The target was a glutaredoxin domain-containing protein from the nematode order Rhabditida, or possibly one domain of that protein.

Target sequence: MNGGYMGVARQNGGYGYSYRSYIERQSRRYPVMIYTLVQCVPCNRAKHLLATTYPDVPSHYLELVGVEDWQRQLQADLHQMTGQVTFPYIFVCGDFIGGASNLFEMHKSGQLRQVLNNCMPRQ

Its site included a helix bearing Tyr22, Arg25, Gln26 and Arg29, a strand running from His60 to Leu64, and a second helix bearing Trp70. Loops supplied Tyr17, Tyr19, Val65 and Glu68.

The starting binder was a 90-residue helical miniprotein: MRLSESLERELGRLKSLDDEDEALEGFDDLIDLLANRLSELVREYMRRNGSEDDEEFRRELKEAEREFAAVMRAQEKILEEFEERRRRRR

This is the structural model for those sequences.
């Protein structure tokens, strides 16, 4: 036994379910996938930008409300996959781009429209 | 139709699917539905701020949490069944 680490191996009991596959599926299913938190000002700003400036883009949201065991596990998986600890978690065309400030920077630079055009059919 | 009845119907439909990817997509839809409905319940309670019976809100919250747990248990079972099918086919 090295390092004195006695990690509790996560068993498949209770809500030990991993949401990594769910997150990957949803991020590829929608051009924009956002994990939000109720009463989150940056989350609302991101939603507002997409609704007003990108109404042609199918955006999907999963809004969490608290720290129930399953939501805590989902957030832990988001943290592990992305390195980010705060909401929102934003995926564009299957790629994690960060939070609300990252979305606004991509929007202001024109990159957001360019990336979305490459993964969506032009109409 | 009440959610618990329609939830049971949808779970039955997902159990009957032969395609694992299709079943997973259906469960993803249920996860999204239940999570967003829970958030809407909380938003409505906050908007009313003390104008509703707190007992009723707690009951609705507990029921929503039970429904989510049922969906997760059903998903785990169905995924085990698909793994069993793959083992039999080799």
């Amino acid at each position: 036994m090295n390092g004195g680490y006695m990690g509790v191996a996560r068993q498949n009991g209770g809500y030990g379910y991993s949401y990594r596959s769910y997150i990957e599926r949803q991020s590829r299913r929608y051009p924009v996938m956002i994990y939000t938190l109720v009463q989150c000002v940056p989350c609302n700003r991101a939603k507002h930008l997409l609704a007003t400036t990108y109404p042609d883009v199918p955006s999907h949201y999963l809004e969490l409300v608290g720290v129930e065991d399953w939501q805590r596990q989902l957030q832990a998986d988001l943290h592990q996959m992305t390195g980010q600890v705060t909401f929102p978690y934003i995926f564009v065309c299957g790629d994690f781009i960060g939070g609300a400030s990252n979305l606004f920077e991509m929007h202001k630079s024109g990159q957001l429209r360019q990336v979305l055009n490459n993964c969506m059919p032009r109409q | 139709m009440r959610l618990s009845e329609s939830l049971e119907r949808e779970l039955g439909r997902l159990k009957s699917l032969d395609d694992e990817d299709e079943a997973l997509e259906g469960f993803d839809d249920l996860i999204d539905l239940l999570a967003n409905r829970l958030s809407e319940l909380v938003r409505e309670y906050m908007r009313r701020n003390g104008s509703e019976d707190d007992e009723e809100f707690r009951r609705e919250l507990k029921e929503a949490e039970r429904e989510f747990a049922a969906v997760m248990r059903a998903q785990e079972k169905i995924l085990e069944e698909f793994e069993e099918r793959r083992r039999r086919r080799r």

All structures and binding outcomes here were computed, and none was measured. Each trial mutated the baseline, meaning the best design so far, and was compared with it.

Trial 1 made M46N in the binder's second helix, where Met46 only grazed the target's Gln39. The mutation was predicted to leave the complex about as stable as before, so the starting design remained the baseline. Asn46 also just brushed Gln39, suggesting that this peripheral position contributed little with either side chain.

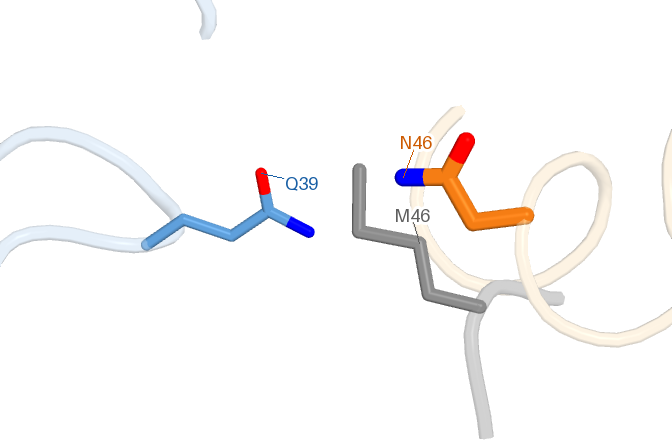
M46N is shown beside the target's Gln39, with the old side chain gray, the new one orange and target residues blue. The close-ups each come from a single predicted structure, whose polar contacts are dashed; the text goes by what most predictions agree on, which may be fewer bonds.

Trial 2 combined I31L/A35L/E65H/F68Y. In the second helix, Ile31 lay against the target's Tyr22, and Ala35 against its Leu62 and Trp70. In the third, Glu65 sat near the target's Glu68, and Phe68 rested on Trp70. The variant was predicted to bind far worse than the baseline. The binder shifted: Leu35 added contact with Tyr22, His65 met Trp70, and Tyr68 turned to the target's Tyr17 and Tyr19. The new side chains may not have fitted the original arrangement, but no single one could be blamed.

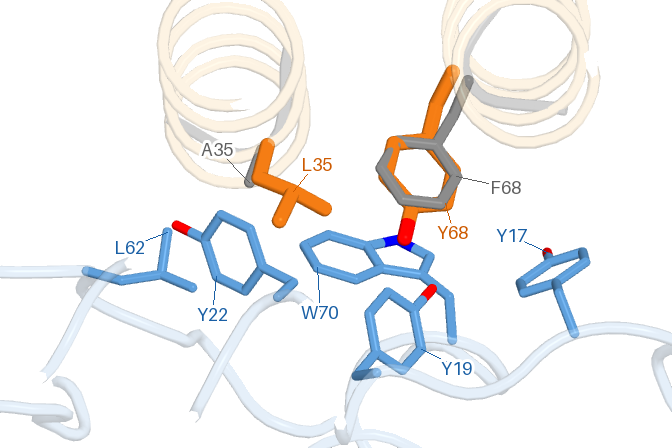
A35L and F68Y are shown with the target's Tyr17, Tyr19, Tyr22, Leu62 and Trp70, the old binder laid onto the new pose.

Trial 3 introduced E25D/D28H/R43W/M72V. The binder's Glu25, Asp28 and Arg43 formed salt bridges with the target's Arg29, Arg25 and Glu63, respectively, while Met72 lay on its Tyr17 and Tyr19. The computed verdict was strongly unfavorable. The binder could not be placed reliably, perhaps because its charge pairing had been disturbed in several places at once.

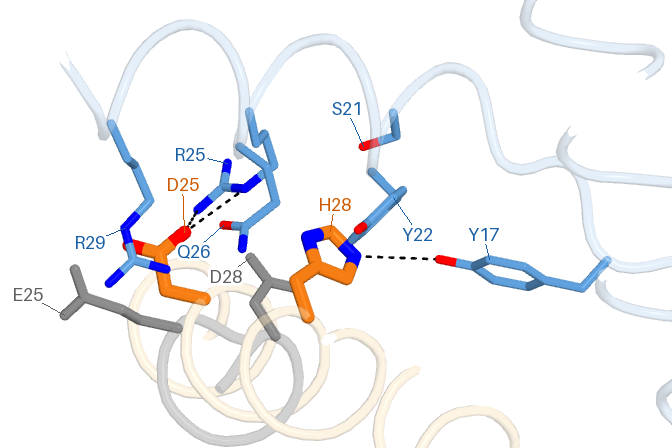
D28H and E25D are shown near the target's Tyr22, Arg25, Gln26 and Arg29.

Trial 4 made A69V at a third-helix position with no consistent target contact. It was predicted to destabilize the complex. Val69 had no lasting contact either, so the interface offered no explanation. Valine branches at its beta carbon and suits helices less well than alanine, which may have mattered.

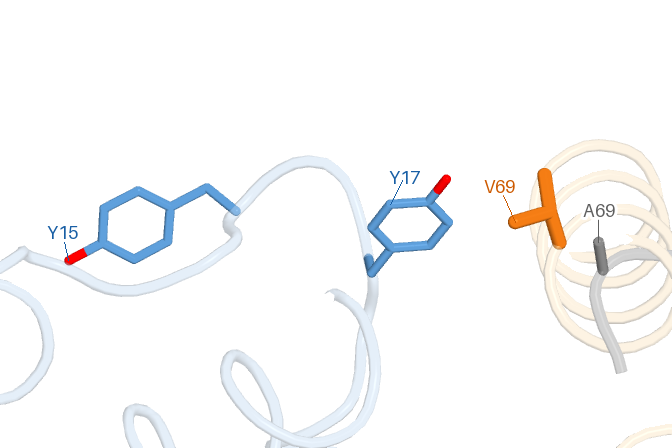
A69V is shown with the target's Tyr15 and Tyr17.

Trial 5 made F68V, replacing the binder ring that rested on the target's Trp70. The target was expected to be bound much more weakly than by the baseline. Val68 still touched Trp70, but the pose moved, and the binder's Met72 left Tyr17 and met Trp70. A short, branched side chain apparently could not preserve the seating of the third helix.

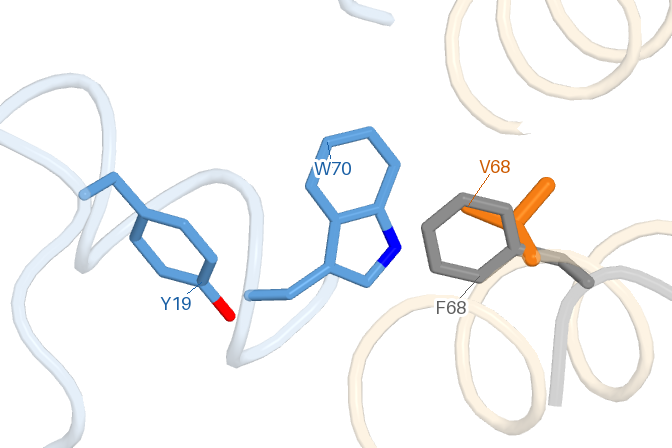
F68V is shown with the target's Tyr19 and Trp70.

Trial 6 combined L24V/D32G/S39R/M72V. The binder's Leu24 leaned on the target's Arg25, Asp32 hydrogen-bonded to Tyr22, Gln26 and His60, Ser39 bonded to Glu63, and Met72 covered the loop tyrosines. The prediction was heavily against this set, and no dependable pose emerged. Glycine removed the aspartate's bonding groups and tends to loosen helices, a plausible cause that could not be separated from the others.

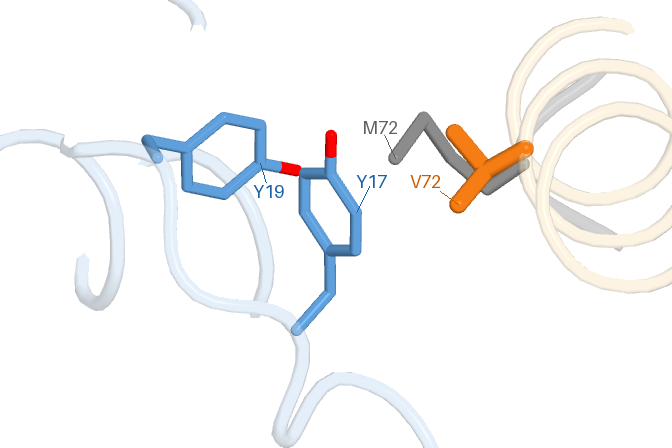
M72V is shown with the target's Tyr17 and Tyr19, the variant laid onto the earlier design's pose.

Trial 7 made E65Y, replacing a binder carboxylate that sat near the like charge of the target's Glu68. The modelled complex became less stable. Tyr65 packed against Glu68 and the apparent repulsion was gone, so the contacts did not explain the loss. An exposed ring may simply have been a poor partner for this acidic loop.

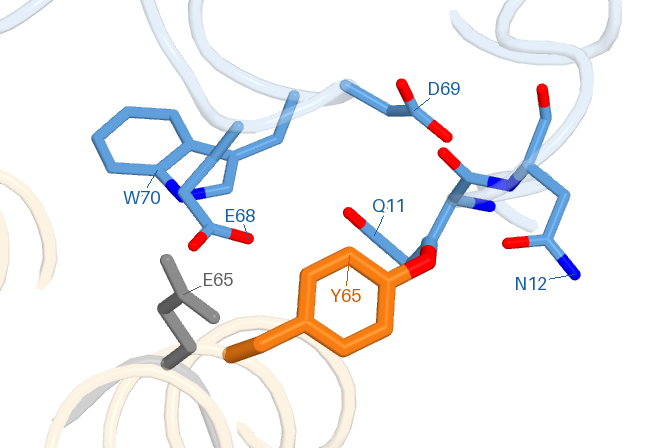
E65Y is shown with the target's Glu68, Asp69 and Trp70.

Trial 8 made D28E. The binder's Asp28 lay against the target's Tyr22 and formed a salt bridge with its Arg25. Predicted binding fell far below the baseline's, and the binder no longer had a well-defined placement. Glutamate keeps the charge but adds a methylene group, so the position probably depended on the exact reach of its carboxylate.

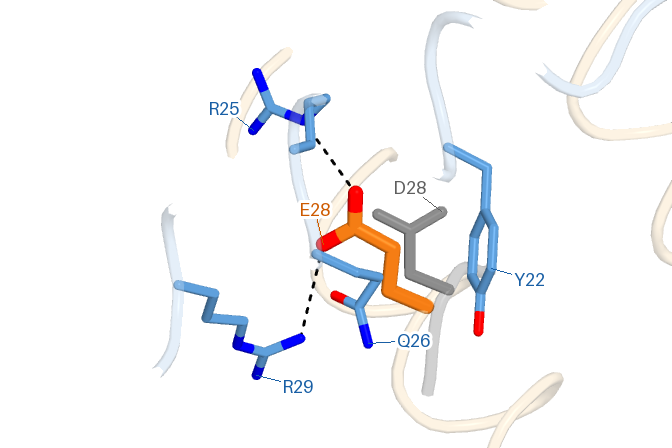
D28E is shown with the target's Tyr22, Arg25, Gln26 and Arg29.

Trial 9 made F68I, again replacing the ring on the target's Trp70. The computed effect on binding was strongly unfavorable. Ile68 kept that contact, but the binder slid much as it had with valine, its Met72 losing Tyr17 and its Asp32 losing Leu62. The shared result suggested that beta-branched side chains fitted poorly here, however hydrophobic they were.

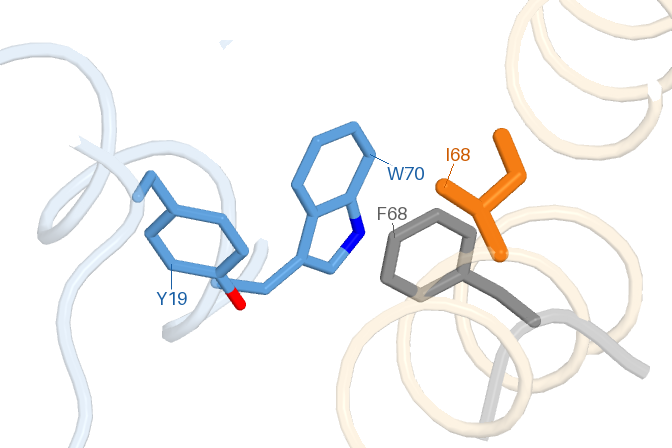
F68I is shown with the target's Tyr19 and Trp70.

Trial 10 made A35I, where the binder's small alanine faced the target's Leu62 and Trp70. The mutation was predicted to stabilize the complex, and this design became the baseline. Ile35 kept those partners and reached Leu64, while the binder's Leu38 gained contact with Trp70. Isoleucine probably filled hydrophobic space that alanine had left empty. Leucine had appeared here in trial 2, but its companion mutations prevented a fair comparison.

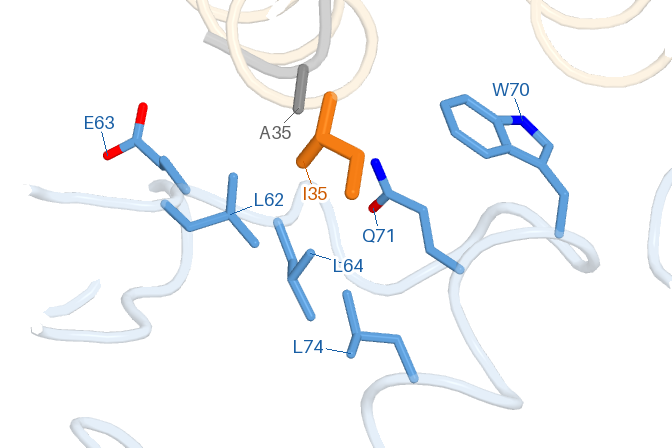
A35I is shown with the target's Leu62, Leu64, Trp70 and Leu74.

Trial 11 applied I31W/I35V/M72W/Q75M. The binder's Ile31 touched the target's Tyr22, and Ile35 sat among Leu62, Leu64 and Trp70. Met72 packed against the target's Tyr17, to which Gln75 hydrogen-bonded. The variant was expected to bind worse than the baseline. In a shifted pose, Trp31 spread across Tyr19, Tyr22, Trp70 and Leu74, but Val35 no longer reached Leu64 and Met75 could not keep the hydrogen bond. The extra aromatic surface apparently did not make up for the altered fit.

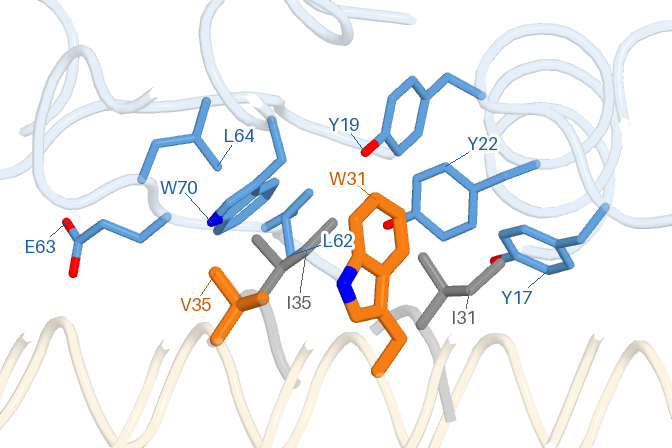
I35V and I31W are shown with the target's Tyr19, Tyr22, Leu62, Leu64 and Trp70.

Trial 12 combined S16A/N36Q/L38V/F68N. The binder's Ser16, in the first helix, had no regular target contact, while Asn36 hydrogen-bonded to the backbone of the target's Tyr61 and Glu63. Leu38 lay on the target's Val65 and Trp70, and Phe68 on its Tyr19 and Trp70. The prediction was favorable, and all four mutations entered the baseline.

Ala16 stayed clear of the target, Gln36 packed on Leu62 without the backbone bonds, and Val38 made only glancing contacts. Asn68 remained against Trp70 and hydrogen-bonded to the target's Tyr15 and Tyr19. The binder's Ile31, Leu34 and Ile35 also gained contact with Tyr19, Trp70 and Leu74, respectively. Closer packing and the new bonds may have outweighed the losses, though no mutation could be credited alone. Position 68 evidently did not require a ring in this setting.

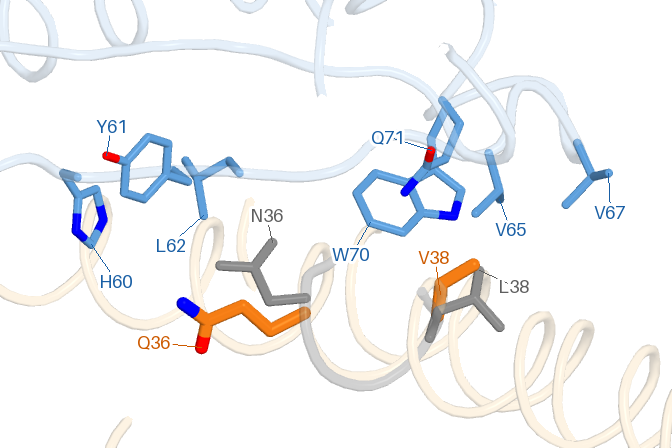
L38V and N36Q are shown with the target's Tyr61, Leu62, Val65 and Trp70.

Trial 13 introduced D29K/S39A/V42I/E65F. The binder's Asp29 paired with the target's Arg29, Ser39 bonded to Glu63, and Val42 touched Val65. The binder's Glu65 lay on the target's Trp70, near its Glu68 and Asp69. The set was predicted to weaken the complex. The pose shifted, Lys29 made no stable contact, and Ala39 lacked the hydrogen bond. Ile42 stayed on Val65, and Phe65 packed on Val67 and Glu68. The lost polar interactions probably outweighed any relief of repulsion.

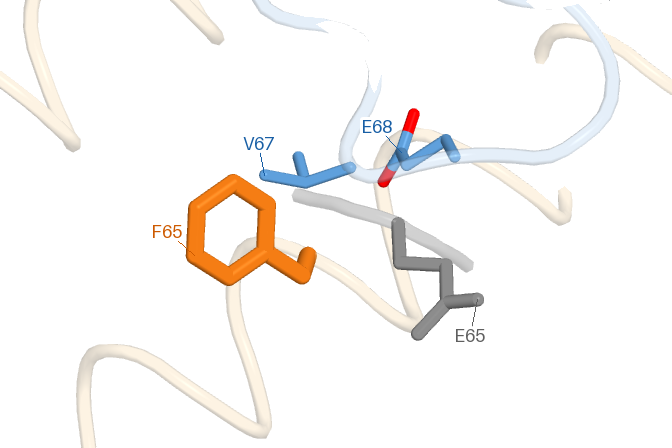
E65F is shown with the target's Val67 and Glu68, the old binder laid onto the new pose.

Trial 14 made E25R, reversing the charge of a binder residue that packed and formed a salt bridge with the target's Arg29. The variant was predicted to bind about as well as the baseline, which was retained. The new arginine still lay against Arg29. The lost bridge was probably dispensable, perhaps because the binder's Asp29 could pair with the same residue.

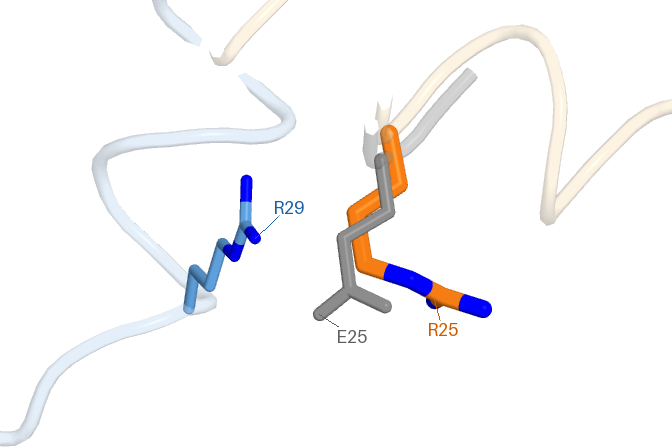
E25R is shown with the target's Arg29.

Trial 15 combined L24A/E25T/D32Q/R43Y. The binder's Leu24 and Glu25 met the target's Arg25 and Arg29, Asp32 bonded to Tyr22, Gln26 and His60, and Arg43 paired with Glu63. The computed result was much worse binding. Ala24 and Tyr43 fell out of steady contact, and Thr25 only skimmed Arg29. Gln32 kept the bond to His60 but lost those to Tyr22 and Gln26, and the binder's Ser39 lost its bond to Glu63. This thinning of the polar network was the likely cause.

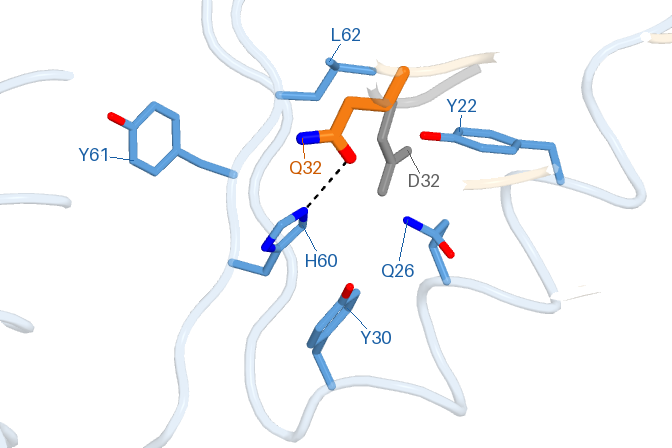
D32Q is shown with the target's Tyr22, Gln26, His60 and Leu62.

Trial 16 applied E25R/I31E/R43V/L61M. The binder's Glu25 and Arg43 formed salt bridges with the target's Arg29 and Glu63. Ile31 lay on the target's Tyr19 and Tyr22, and Leu61 on its Val67 and Glu68. The set was predicted to destabilize the complex greatly. Both bridges disappeared, Met61 kept only Glu68, and Glu31 placed a charge against the tyrosine rings. The binder's Leu34 and Ile35 also lost Trp70 and Leu64. Since E25R alone had been neutral, the damage probably involved the other mutations, especially I31E or R43V.

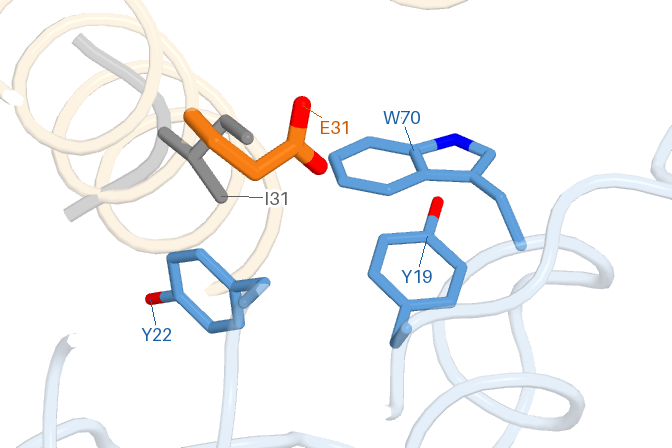
I31E is shown with the target's Tyr19, Tyr22 and Trp70.

The best design was that of trial 12, carrying S16A/A35I/N36Q/L38V/F68N. It was predicted to bind far better than the starting design, with a confidently modelled interface.

Final sequence: MRLSESLERELGRLKALDDEDEALEGFDDLIDLLIQRVSELVREYMRRNGSEDDEEFRRELKEAERENAAVMRAQEKILEEFEERRRRRR

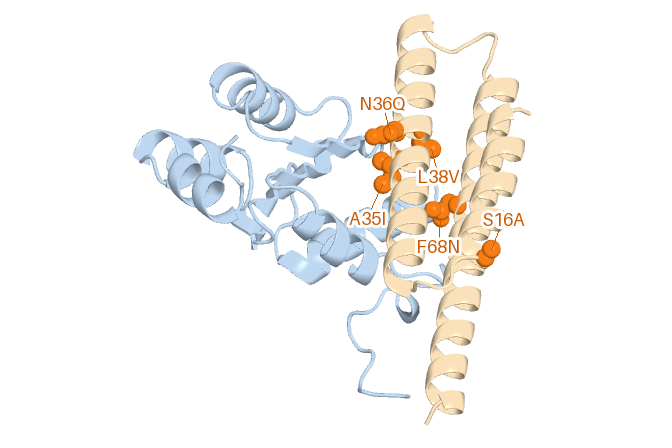
The final complex is shown with the target pale blue, the binder pale orange and the side chains that differ from the start as orange spheres.

Overall, the predictions favored a hydrophobic center bordered by well-placed polar groups. The clearest gain came from isoleucine at binder position 35, against the target's Leu62, Leu64 and Trp70, with the binder's Ile31 and Leu34 packing alongside. Position 28 called for aspartate opposite the target's Arg25, and even glutamate failed there. At position 68, the best design used asparagine to bond to the target's Tyr15 and Tyr19.

On weaker evidence from combined mutations, the predictions also favored keeping the binder's Asp32 for the target's Tyr22, Gln26 and His60, its Ser39 and Arg43 for Glu63, and its Met72 for Tyr17 and Tyr19. Positions 25 and 46 tolerated the single changes tried. The choices to avoid were valine or isoleucine at 68, valine at 69, an aromatic ring at 65 and, less certainly, a charge at 31.